The target was a bacterial large polyvalent protein associated domain-containing protein, possibly one domain of it: MEVKLTYKGMDSWSRPVYEDENGTLWKDVDPRKHREPDLCTSVYNAFDGEPDTNMKYMNKYEYAELVFIPERVTW

The starting nanobody, numbered sequentially rather than by an antibody scheme, was: QLQLVESGGGLVQAGGSLRLSCTASGSADVIGWFRQGPGKEREFVAYIYVDDGSTYYADSVKGRFTISRDNAKNTLYLQMNSLKSEDTAVYYCAADQRLPPKVKDVWGKGTRVTVSS

This is the structural model for those sequences.
Amino acid sequence: MEVKLTYKGMDSWSRPVYEDENGTLWKDVDPRKHREPDLCTSVYNAFDGEPDTNMKYMNKYEYAELVFIPERVTW
Amino acid sequence: QLQLVESGGGLVQAGGSLRLSCTASGSADVIGWFRQGPGKEREFVAYIYVDDGSTYYADSVKGRFTISRDNAKNTLYLQMNSLKSEDTAVYYCAADQRLPPKVKDVWGKGTRVTVSS
Repeated sequence: MEVKLTYKGMDSWSRPVYEDENGTLWKDVDPRKHREPDLCTSVYNAFDGEPDTNMKYMNKYEYAELVFIPERVTW
Repeated sequence: QLQLVESGGGLVQAGGSLRLSCTASGSADVIGWFRQGPGKEREFVAYIYVDDGSTYYADSVKGRFTISRDNAKNTLYLQMNSLKSEDTAVYYCAADQRLPPKVKDVWGKGTRVTVSS
């Protein structure tokens, strides 16, 4: 499946935050260049919430294709 | 449980230098410094990644502050040079602790830095 991730800004930890098509917020907790994105949900779906569940442990997203809009933000 | 303990804060004159330390009781993938000045929101200062040593700095401290790590002592340092009154803040050590399936923010108690003019 395809997951479209629209960039919404940086949180207070300087993590890029994206919103998917369902309104779920995802934080990239490893935004280094040349590293794969490491996306976590956010507690209470809050922009500055603490990271919650990592996408890689969620069966729904196994083999998901990520589309970053306009592009993946890195440090 | 990961615990972070800061030390090295104090009173210093503008233009001076100070080195903060943070000792970690366990492992983390990324460790860094934040600060909160009087009446301000907490703000990012610097990160270091444990695996490759890459660093990232807030623009306000770039060129004046240096983050480093002593792997043998599991200790993080923040060398602060050319200090300004606006650097006055409580400095917090912080880390991402990976506890699958979650990632958790871990904070130290803070160490106070006061820069007098």

All structures and binding changes described here were computed, not measured.

The first step changed the binder's Tyr49 to Ala, Pro101 to Ala and Lys102 to Asp. Tyr49 had rested against target Arg32 and Trp75. Pro101 had touched target Tyr57 and shared a backbone hydrogen bond with target Asn54, while Lys102 had formed a salt bridge with target Asp52. The prediction flagged the variant as probably looser than the starting nanobody, which remained the working design. It could not be placed reliably on the target. Lost packing and an acid facing an acid were both plausible causes.

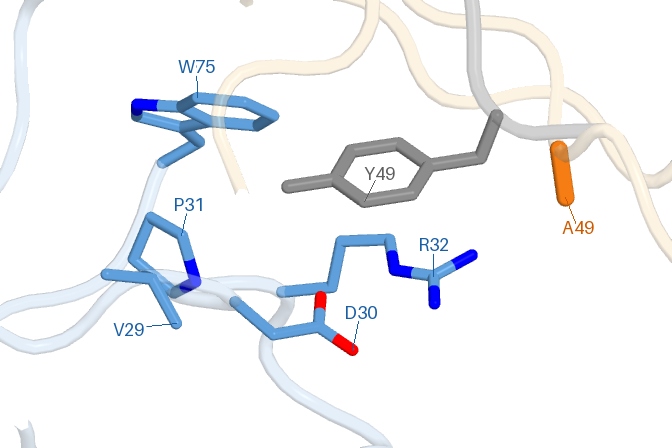
Tyr49 to Ala, with the old side chain gray, the new one orange and target residues, including Arg32 and Trp75, blue. These views use one predicted model apiece and draw its polar contacts as dashes; the description keeps to bonds found in a majority of the models.

Next came Tyr49 to Met and Tyr56 to Val. Both tyrosines had leaned on target Trp75, and Tyr49 also on target Arg32. Introducing the pair left predicted affinity about unchanged, and it was not kept. Met49 and Val56 reached the same partners, suggesting that nonaromatic side chains could supply this packing.

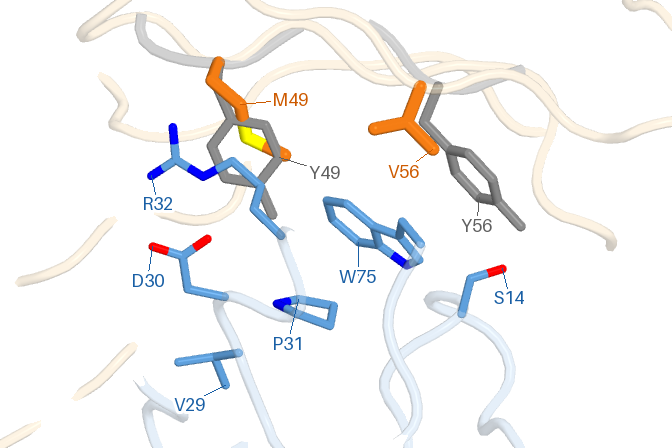
Tyr49 to Met and Tyr56 to Val, near target Arg32 and Trp75.

The third step changed binder Asp52 to Trp, Pro101 to Ser and Lys102 to Asn. The aspartate had paired with target Arg32, while Pro101 and Lys102 had engaged target Asn54, Tyr57 and Asp52. I'd call this set a predicted loss for binding, and it was dropped. No dependable pose emerged, but removing the charges behind two salt bridges may have contributed.

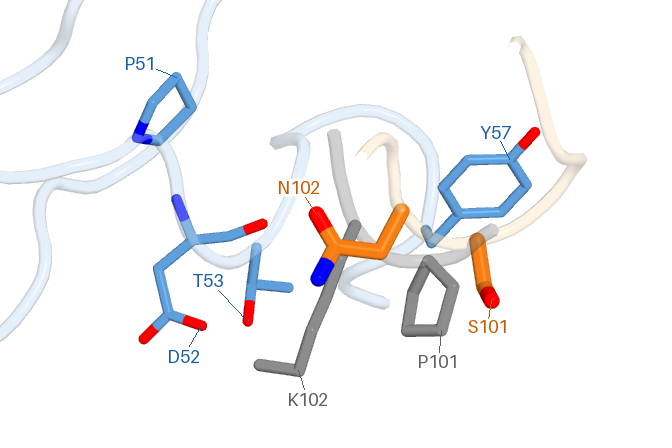
Pro101 to Ser and Lys102 to Asn, overlaid on the earlier pose beside target Asp52 and Tyr57.

Tyr49 to Trp was then paired with Asp105 to Leu. Tyr49 had contacted target Arg32 and Trp75. Asp105 had touched target Trp13, formed a salt bridge with target Arg15 and made a backbone hydrogen bond to target Glu50, whose like charge lay close by. The modelled complex was likely no different in strength, so the working design stood. Trp49 added contact with target Asp30, and Leu105 kept its packing but lost both polar bonds. Relief of charge repulsion may have offset that loss.

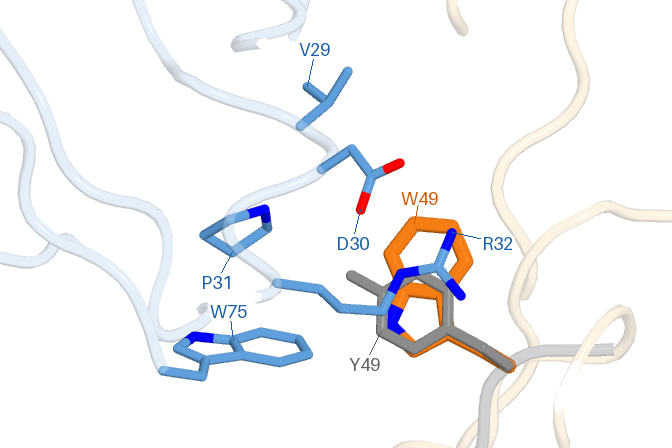
Tyr49 to Trp, among target Asp30, Arg32 and Trp75.

The fifth step combined Tyr49 to Leu, Pro101 to Leu and Lys102 to Gly, replacing the ring beside target Arg32 and Trp75 and the loop residues facing target Asp52, Asn54 and Tyr57. For this binder, predicted association was disfavored relative to the working design, and it was discarded. Its placement was uncertain. Glycine could not form the salt bridge, and adding it while removing proline may have slackened the loop.

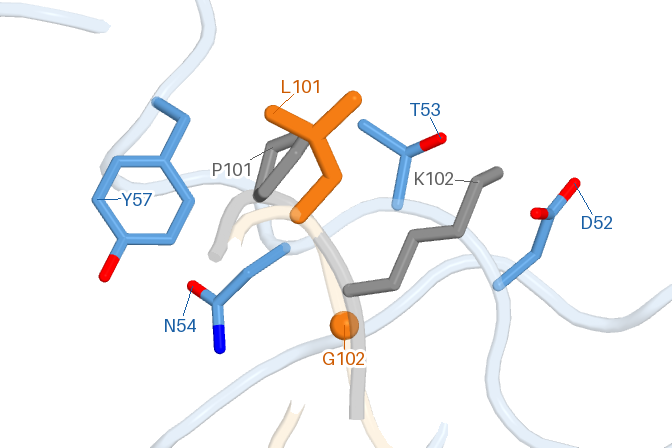
Pro101 to Leu and Lys102 to Gly, near target Asp52, Asn54 and Tyr57.

Tyr49 to Ile, Pro100 to Val and Val103 to Trp followed. Tyr49 had met target Arg32 and Trp75, and Pro100 target Tyr57. Val103 had sat against target Cys40 and Pro51, its backbone bonded to that of target Asp52. The model flagged the trio as probably looser, and it was set aside. With no trustworthy pose, contacts could not explain why, although tryptophan may have fitted poorly at 103.

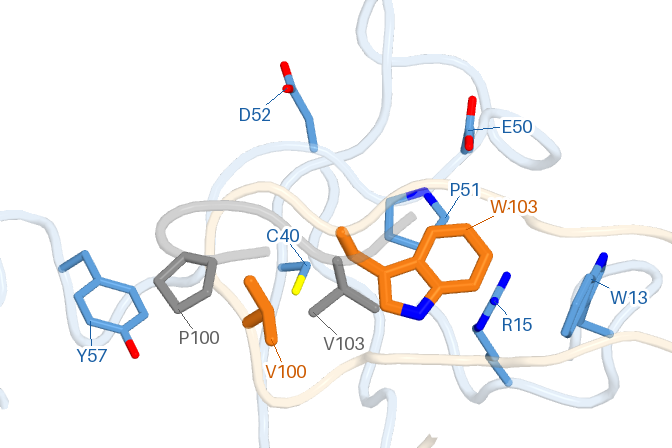
Val103 to Trp and Pro100 to Val, overlaid on the earlier pose near target Cys40, Pro51 and Tyr57.

The seventh step changed Pro100 to Lys, Val103 to Ser and Asp105 to Gln. On the target, Pro100 had touched Tyr57, Val103 had met Cys40, Pro51 and Asp52, and Asp105 had engaged Trp13, Arg15 and Glu50. Introducing these mutations left computed affinity much the same, and none was retained. Lys100 still reached target Tyr57, but Ser103 only grazed its neighbors. Gln105 hydrogen-bonded to target Arg15 and added packing against target Pro51, so a gain there may have balanced a loss at 103.

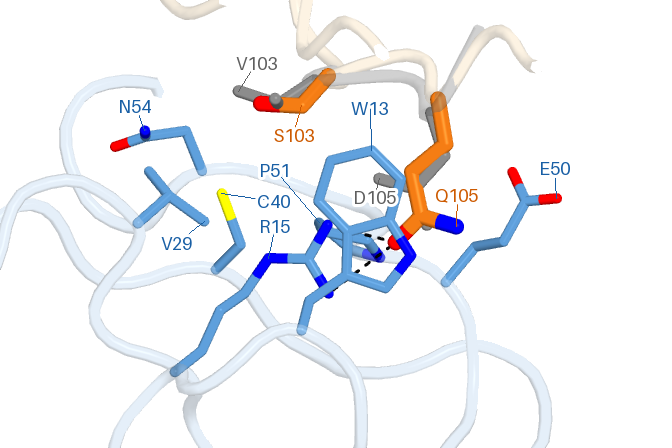
Asp105 to Gln and Val103 to Ser, beside target Arg15, Cys40, Glu50 and Pro51.

Asp96 to Trp then came with Val103 to Tyr. Asp96 had only brushed target Trp13, Arg15 and Val29, whereas Val103 had nestled against target Cys40 and Pro51. I'd call the pair neutral for predicted binding, and the working design stayed. Trp96 packed against all three neighbors, while Tyr103 added contacts with target Val29 and Asn54 and a hydrogen bond to target Asp38. The extra contacts brought no evident benefit, perhaps because fitting two large rings carried its own cost.

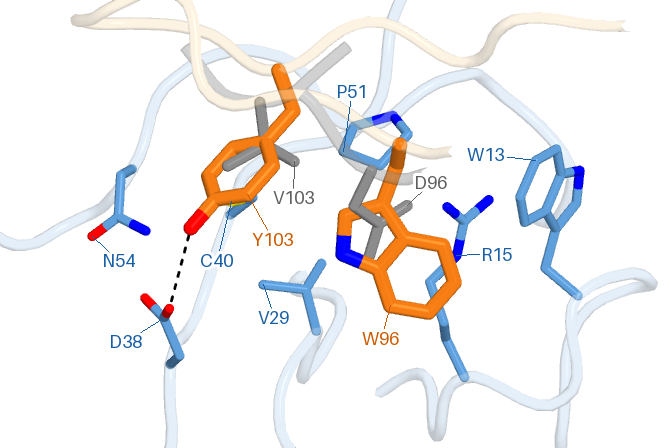
Val103 to Tyr and Asp96 to Trp, near target Trp13, Val29, Asp38 and Pro51.

The ninth step changed Asp96 to Leu and Asp105 to Gln. The first acid had scarcely reached the target, and the second had sat near both target Arg15 and Glu50. The modelled complex was likely far tighter, and this variant became the working design. Leu96 settled against target Val29. Gln105 packed against target Trp13, Glu50 and Pro51, hydrogen-bonded to Arg15 and kept the backbone bond to Glu50. Leucine plausibly suited its nonpolar neighbor, while glutamine preserved polar bonding without repulsion. Neither was tested alone, and Gln105 had already appeared in a neutral combination, so the credit belonged to the pair.

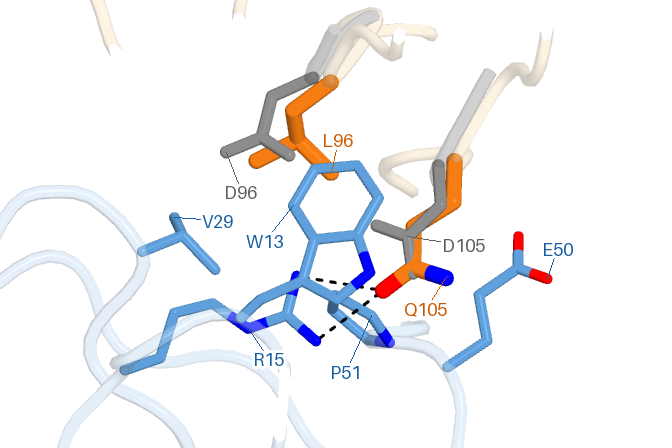
Asp105 to Gln and Asp96 to Leu, among target Trp13, Arg15, Val29 and Glu50.

Val30 to Ser, Ser54 to Tyr and Thr55 to Ile came next. Only Ser54 had made a steady contact, a hydrogen bond to target Arg32. For the binder carrying all three, predicted association was strongly favored, and they entered the working design. Tyr54 lay against target Arg32 and Trp75, while Ser30 and Ile55 made no lasting contact. Binder Tyr49 gained a hydrogen bond to the backbone of target Val29, and binder Tyr47 lost its own to that of target Trp13. A ring can pack well on the flat faces of arginine and tryptophan, which offered one explanation, though Tyr54's share was not isolated.

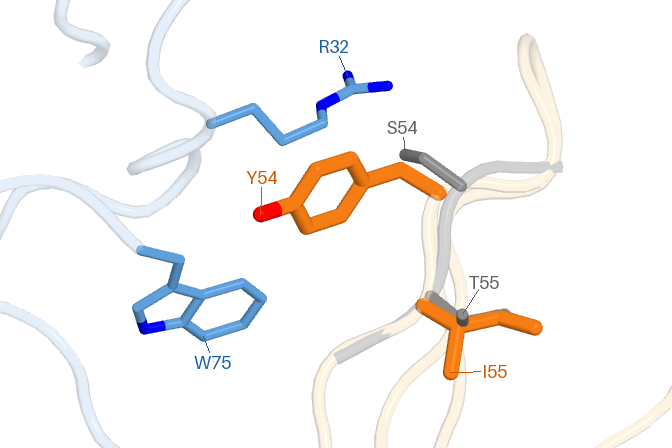
Ser54 to Tyr and Thr55 to Ile, with target Arg32 and Trp75.

The eleventh step changed Tyr47 to Phe and Pro100 to Leu. Tyr47 had touched target Trp13 and Trp75, and Pro100 target Tyr57. The prediction flagged this pair as probably much looser, and it was rejected. Both replacements kept those partners, so the contacts did not explain the drop. The tyrosine's hydroxyl or the proline's rigidity may have helped shape the binder.

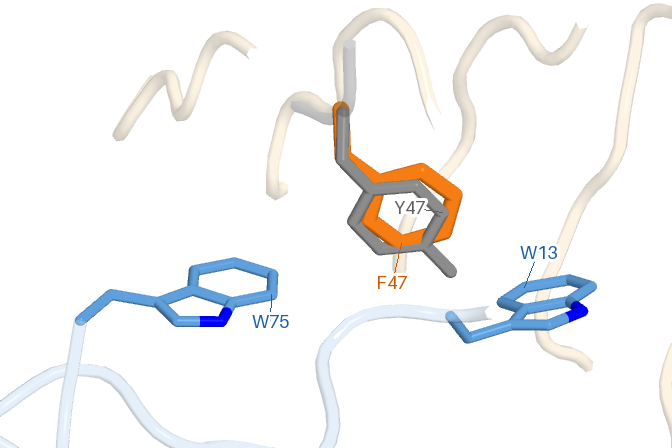
Tyr47 to Phe, beside target Trp13 and Trp75.

Tyr49 to Glu, Leu96 to Met and Pro100 to Met were then combined. Tyr49 had engaged target Val29, Asp30, Arg32 and Trp75, while Leu96 and Pro100 had touched target Val29 and Tyr57, respectively. Introducing them sharply decreased predicted affinity, and they were dropped. Both methionines kept those contacts. Glu49 formed a salt bridge with target Arg32, but binder Asp51 lost its own to that arginine. The new acid also sat near target Asp30 and no longer reached Val29 or Trp75, so repulsion and lost contacts may have outweighed the new pairing.

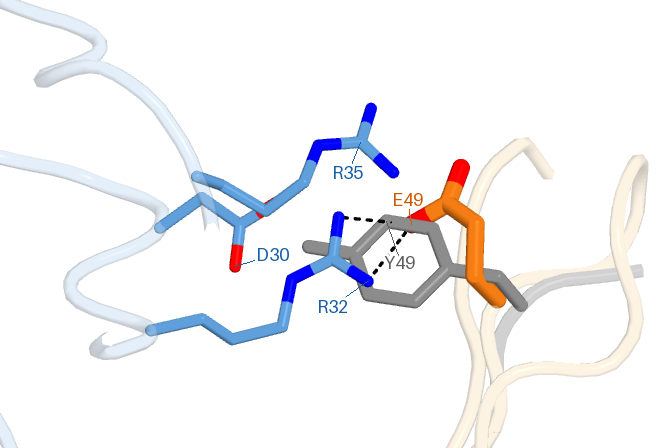
Tyr49 to Glu, with the old binder overlaid on the new pose near target Asp30, Arg32 and Arg35.

The thirteenth step changed Ala28 to Tyr and Lys102 to Arg. Ala28 had made no stable contact, while Lys102 had paired with target Asp52. I'd call this a predicted win for binding, and both mutations joined the working design. Tyr28 found no steady partner, and Arg102 kept the packing and salt bridge. Arginine's broad charged group may have suited the carboxylate better, but the unchanged contacts left the cause open.

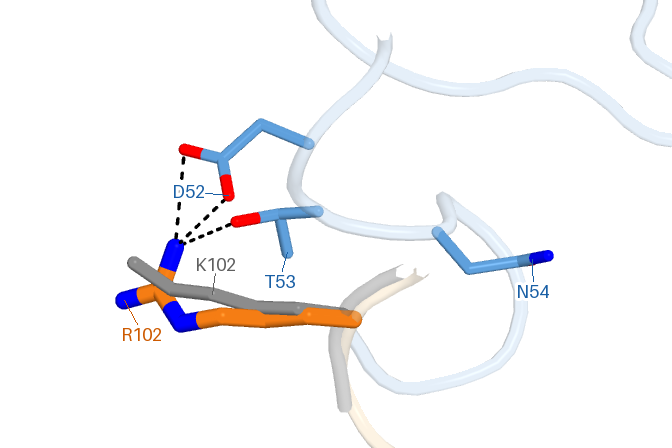
Lys102 to Arg, beside target Asp52, Thr53 and Asn54.

Next were Tyr54 to Thr, Ala94 to Trp and Pro101 to Trp. Tyr54 had covered target Arg32 and Trp75, Ala94 had abutted target Trp13, and Pro101 had met target Asn54 and Tyr57. The computed complex was likely far looser, so the working design was unchanged. No convincing pose was found. Crowding at 94, an altered loop at 101 or the missing ring at 54 could each have contributed.

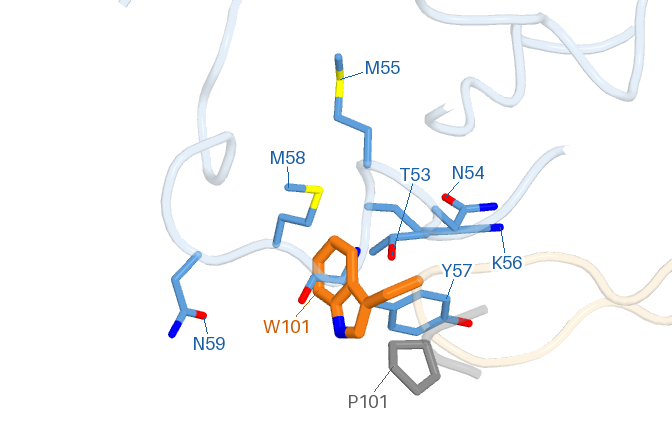
Pro101 to Trp, overlaid on the earlier pose near target Asn54 and Tyr57.

The fifteenth step changed Tyr49 to Arg and Tyr54 to Phe, both at rings that had contacted target Arg32 and Trp75. For this binder, predicted association was strongly disfavored, and it was not kept. Phe54 preserved its packing. Arg49 formed a salt bridge with target Asp30, but lost target Trp75 and approached the positive charge of target Arg32. Together with the Glu49 variant, this suggested that either charge at 49 met a repelling neighbor, although neither mutation was tested alone.

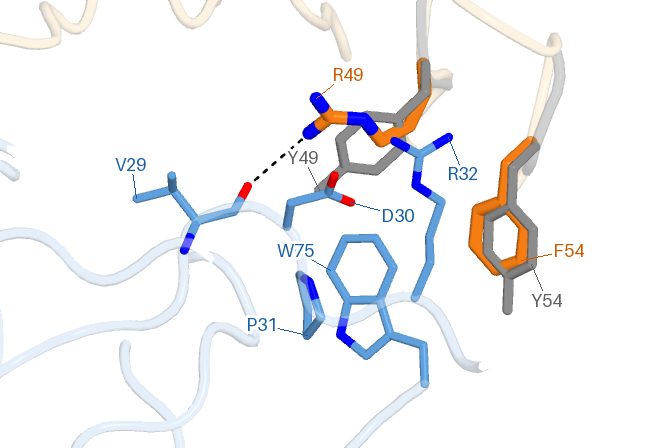
Tyr49 to Arg and Tyr54 to Phe, near target Asp30, Arg32 and Trp75.

Tyr56 to Leu and Arg98 to Phe followed. Tyr56 had leaned on target Trp75, and Arg98 had formed a salt bridge with target Asp38 while lying near target Lys56. The model flagged the pair as probably looser, and it was set aside. Leu56 still touched Trp75, and Phe98 found target Val29, but the salt bridge vanished and binder Phe44 lost its packing. Since Val56 had been tolerated earlier, the change at 98 seemed the likelier cause.

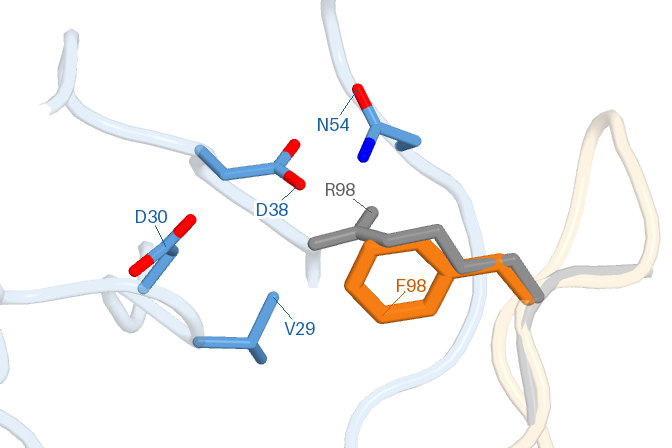
Arg98 to Phe, near target Val29 and Asp38.

The seventeenth step changed Tyr47 to Trp, Tyr49 to Trp and Tyr56 to Trp. All three tyrosines had bordered target Trp75, and Tyr49 had also bonded to the backbone of target Val29. Introducing the larger rings greatly decreased predicted affinity, and they were rejected. They kept their packing partners, but the Val29 bond disappeared, as did the backbone bond between binder Val103 and target Asp52. Trp49 had been tolerated in an earlier setting, so the combined bulk may have shifted the binder.

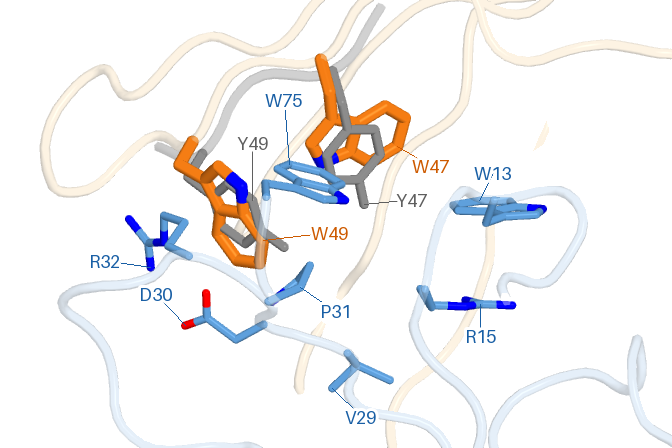
Tyr49 to Trp and Tyr47 to Trp, among target Trp13, Val29, Arg32 and Trp75.

The best design overall was the working design from the thirteenth step, predicted to bind far better than the start, with a confidently modelled interface. It carried Ala28 to Tyr, Val30 to Ser, Ser54 to Tyr, Thr55 to Ile, Asp96 to Leu, Lys102 to Arg and Asp105 to Gln.

Its sequence was: QLQLVESGGGLVQAGGSLRLSCTASGSYDSIGWFRQGPGKEREFVAYIYVDDGYIYYADSVKGRFTISRDNAKNTLYLQMNSLKSEDTAVYYCAALQRLPPRVKQVWGKGTRVTVSS

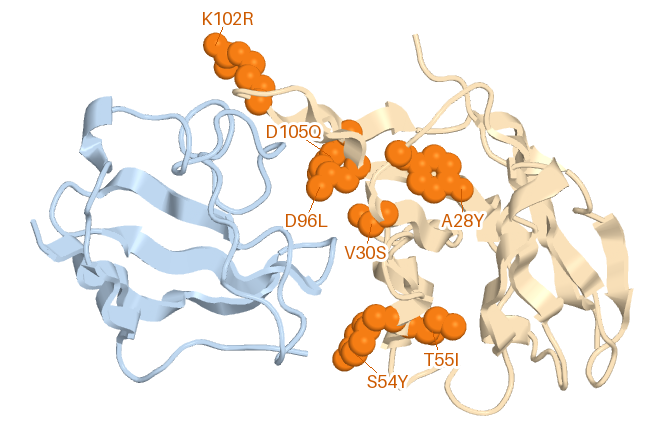
The whole final complex, with the target pale blue, the binder pale orange and side chains that differ from the start as orange spheres.

The predictions favored a binder that surrounded the target's Trp13 and Trp75. Binder Phe34, Phe44, Tyr47, Ala94 and Trp107 gathered around the first, and Phe44 and the tyrosines at 47, 49, 54 and 56 around the second. Complementary charges flanked this packing, with binder acids at 51 and 52 facing target Arg32, the former also Arg35, and binder arginines at 98 and 102 facing target Asp38 and Asp52. In the long binding loop, the predictions favored nonpolar leucine at 96 together with neutral, polar glutamine at 105, while Pro100, Pro101 and Val103 supplied packing and the latter two made backbone hydrogen bonds.

They disfavored combinations that put a charge at 49, removed the salt bridges at 98 or 102, replaced Pro101, paired Phe47 with Leu100, or crowded the interface with tryptophans. Because every step changed several residues, these preferences were firmer for the combinations than for any single mutation.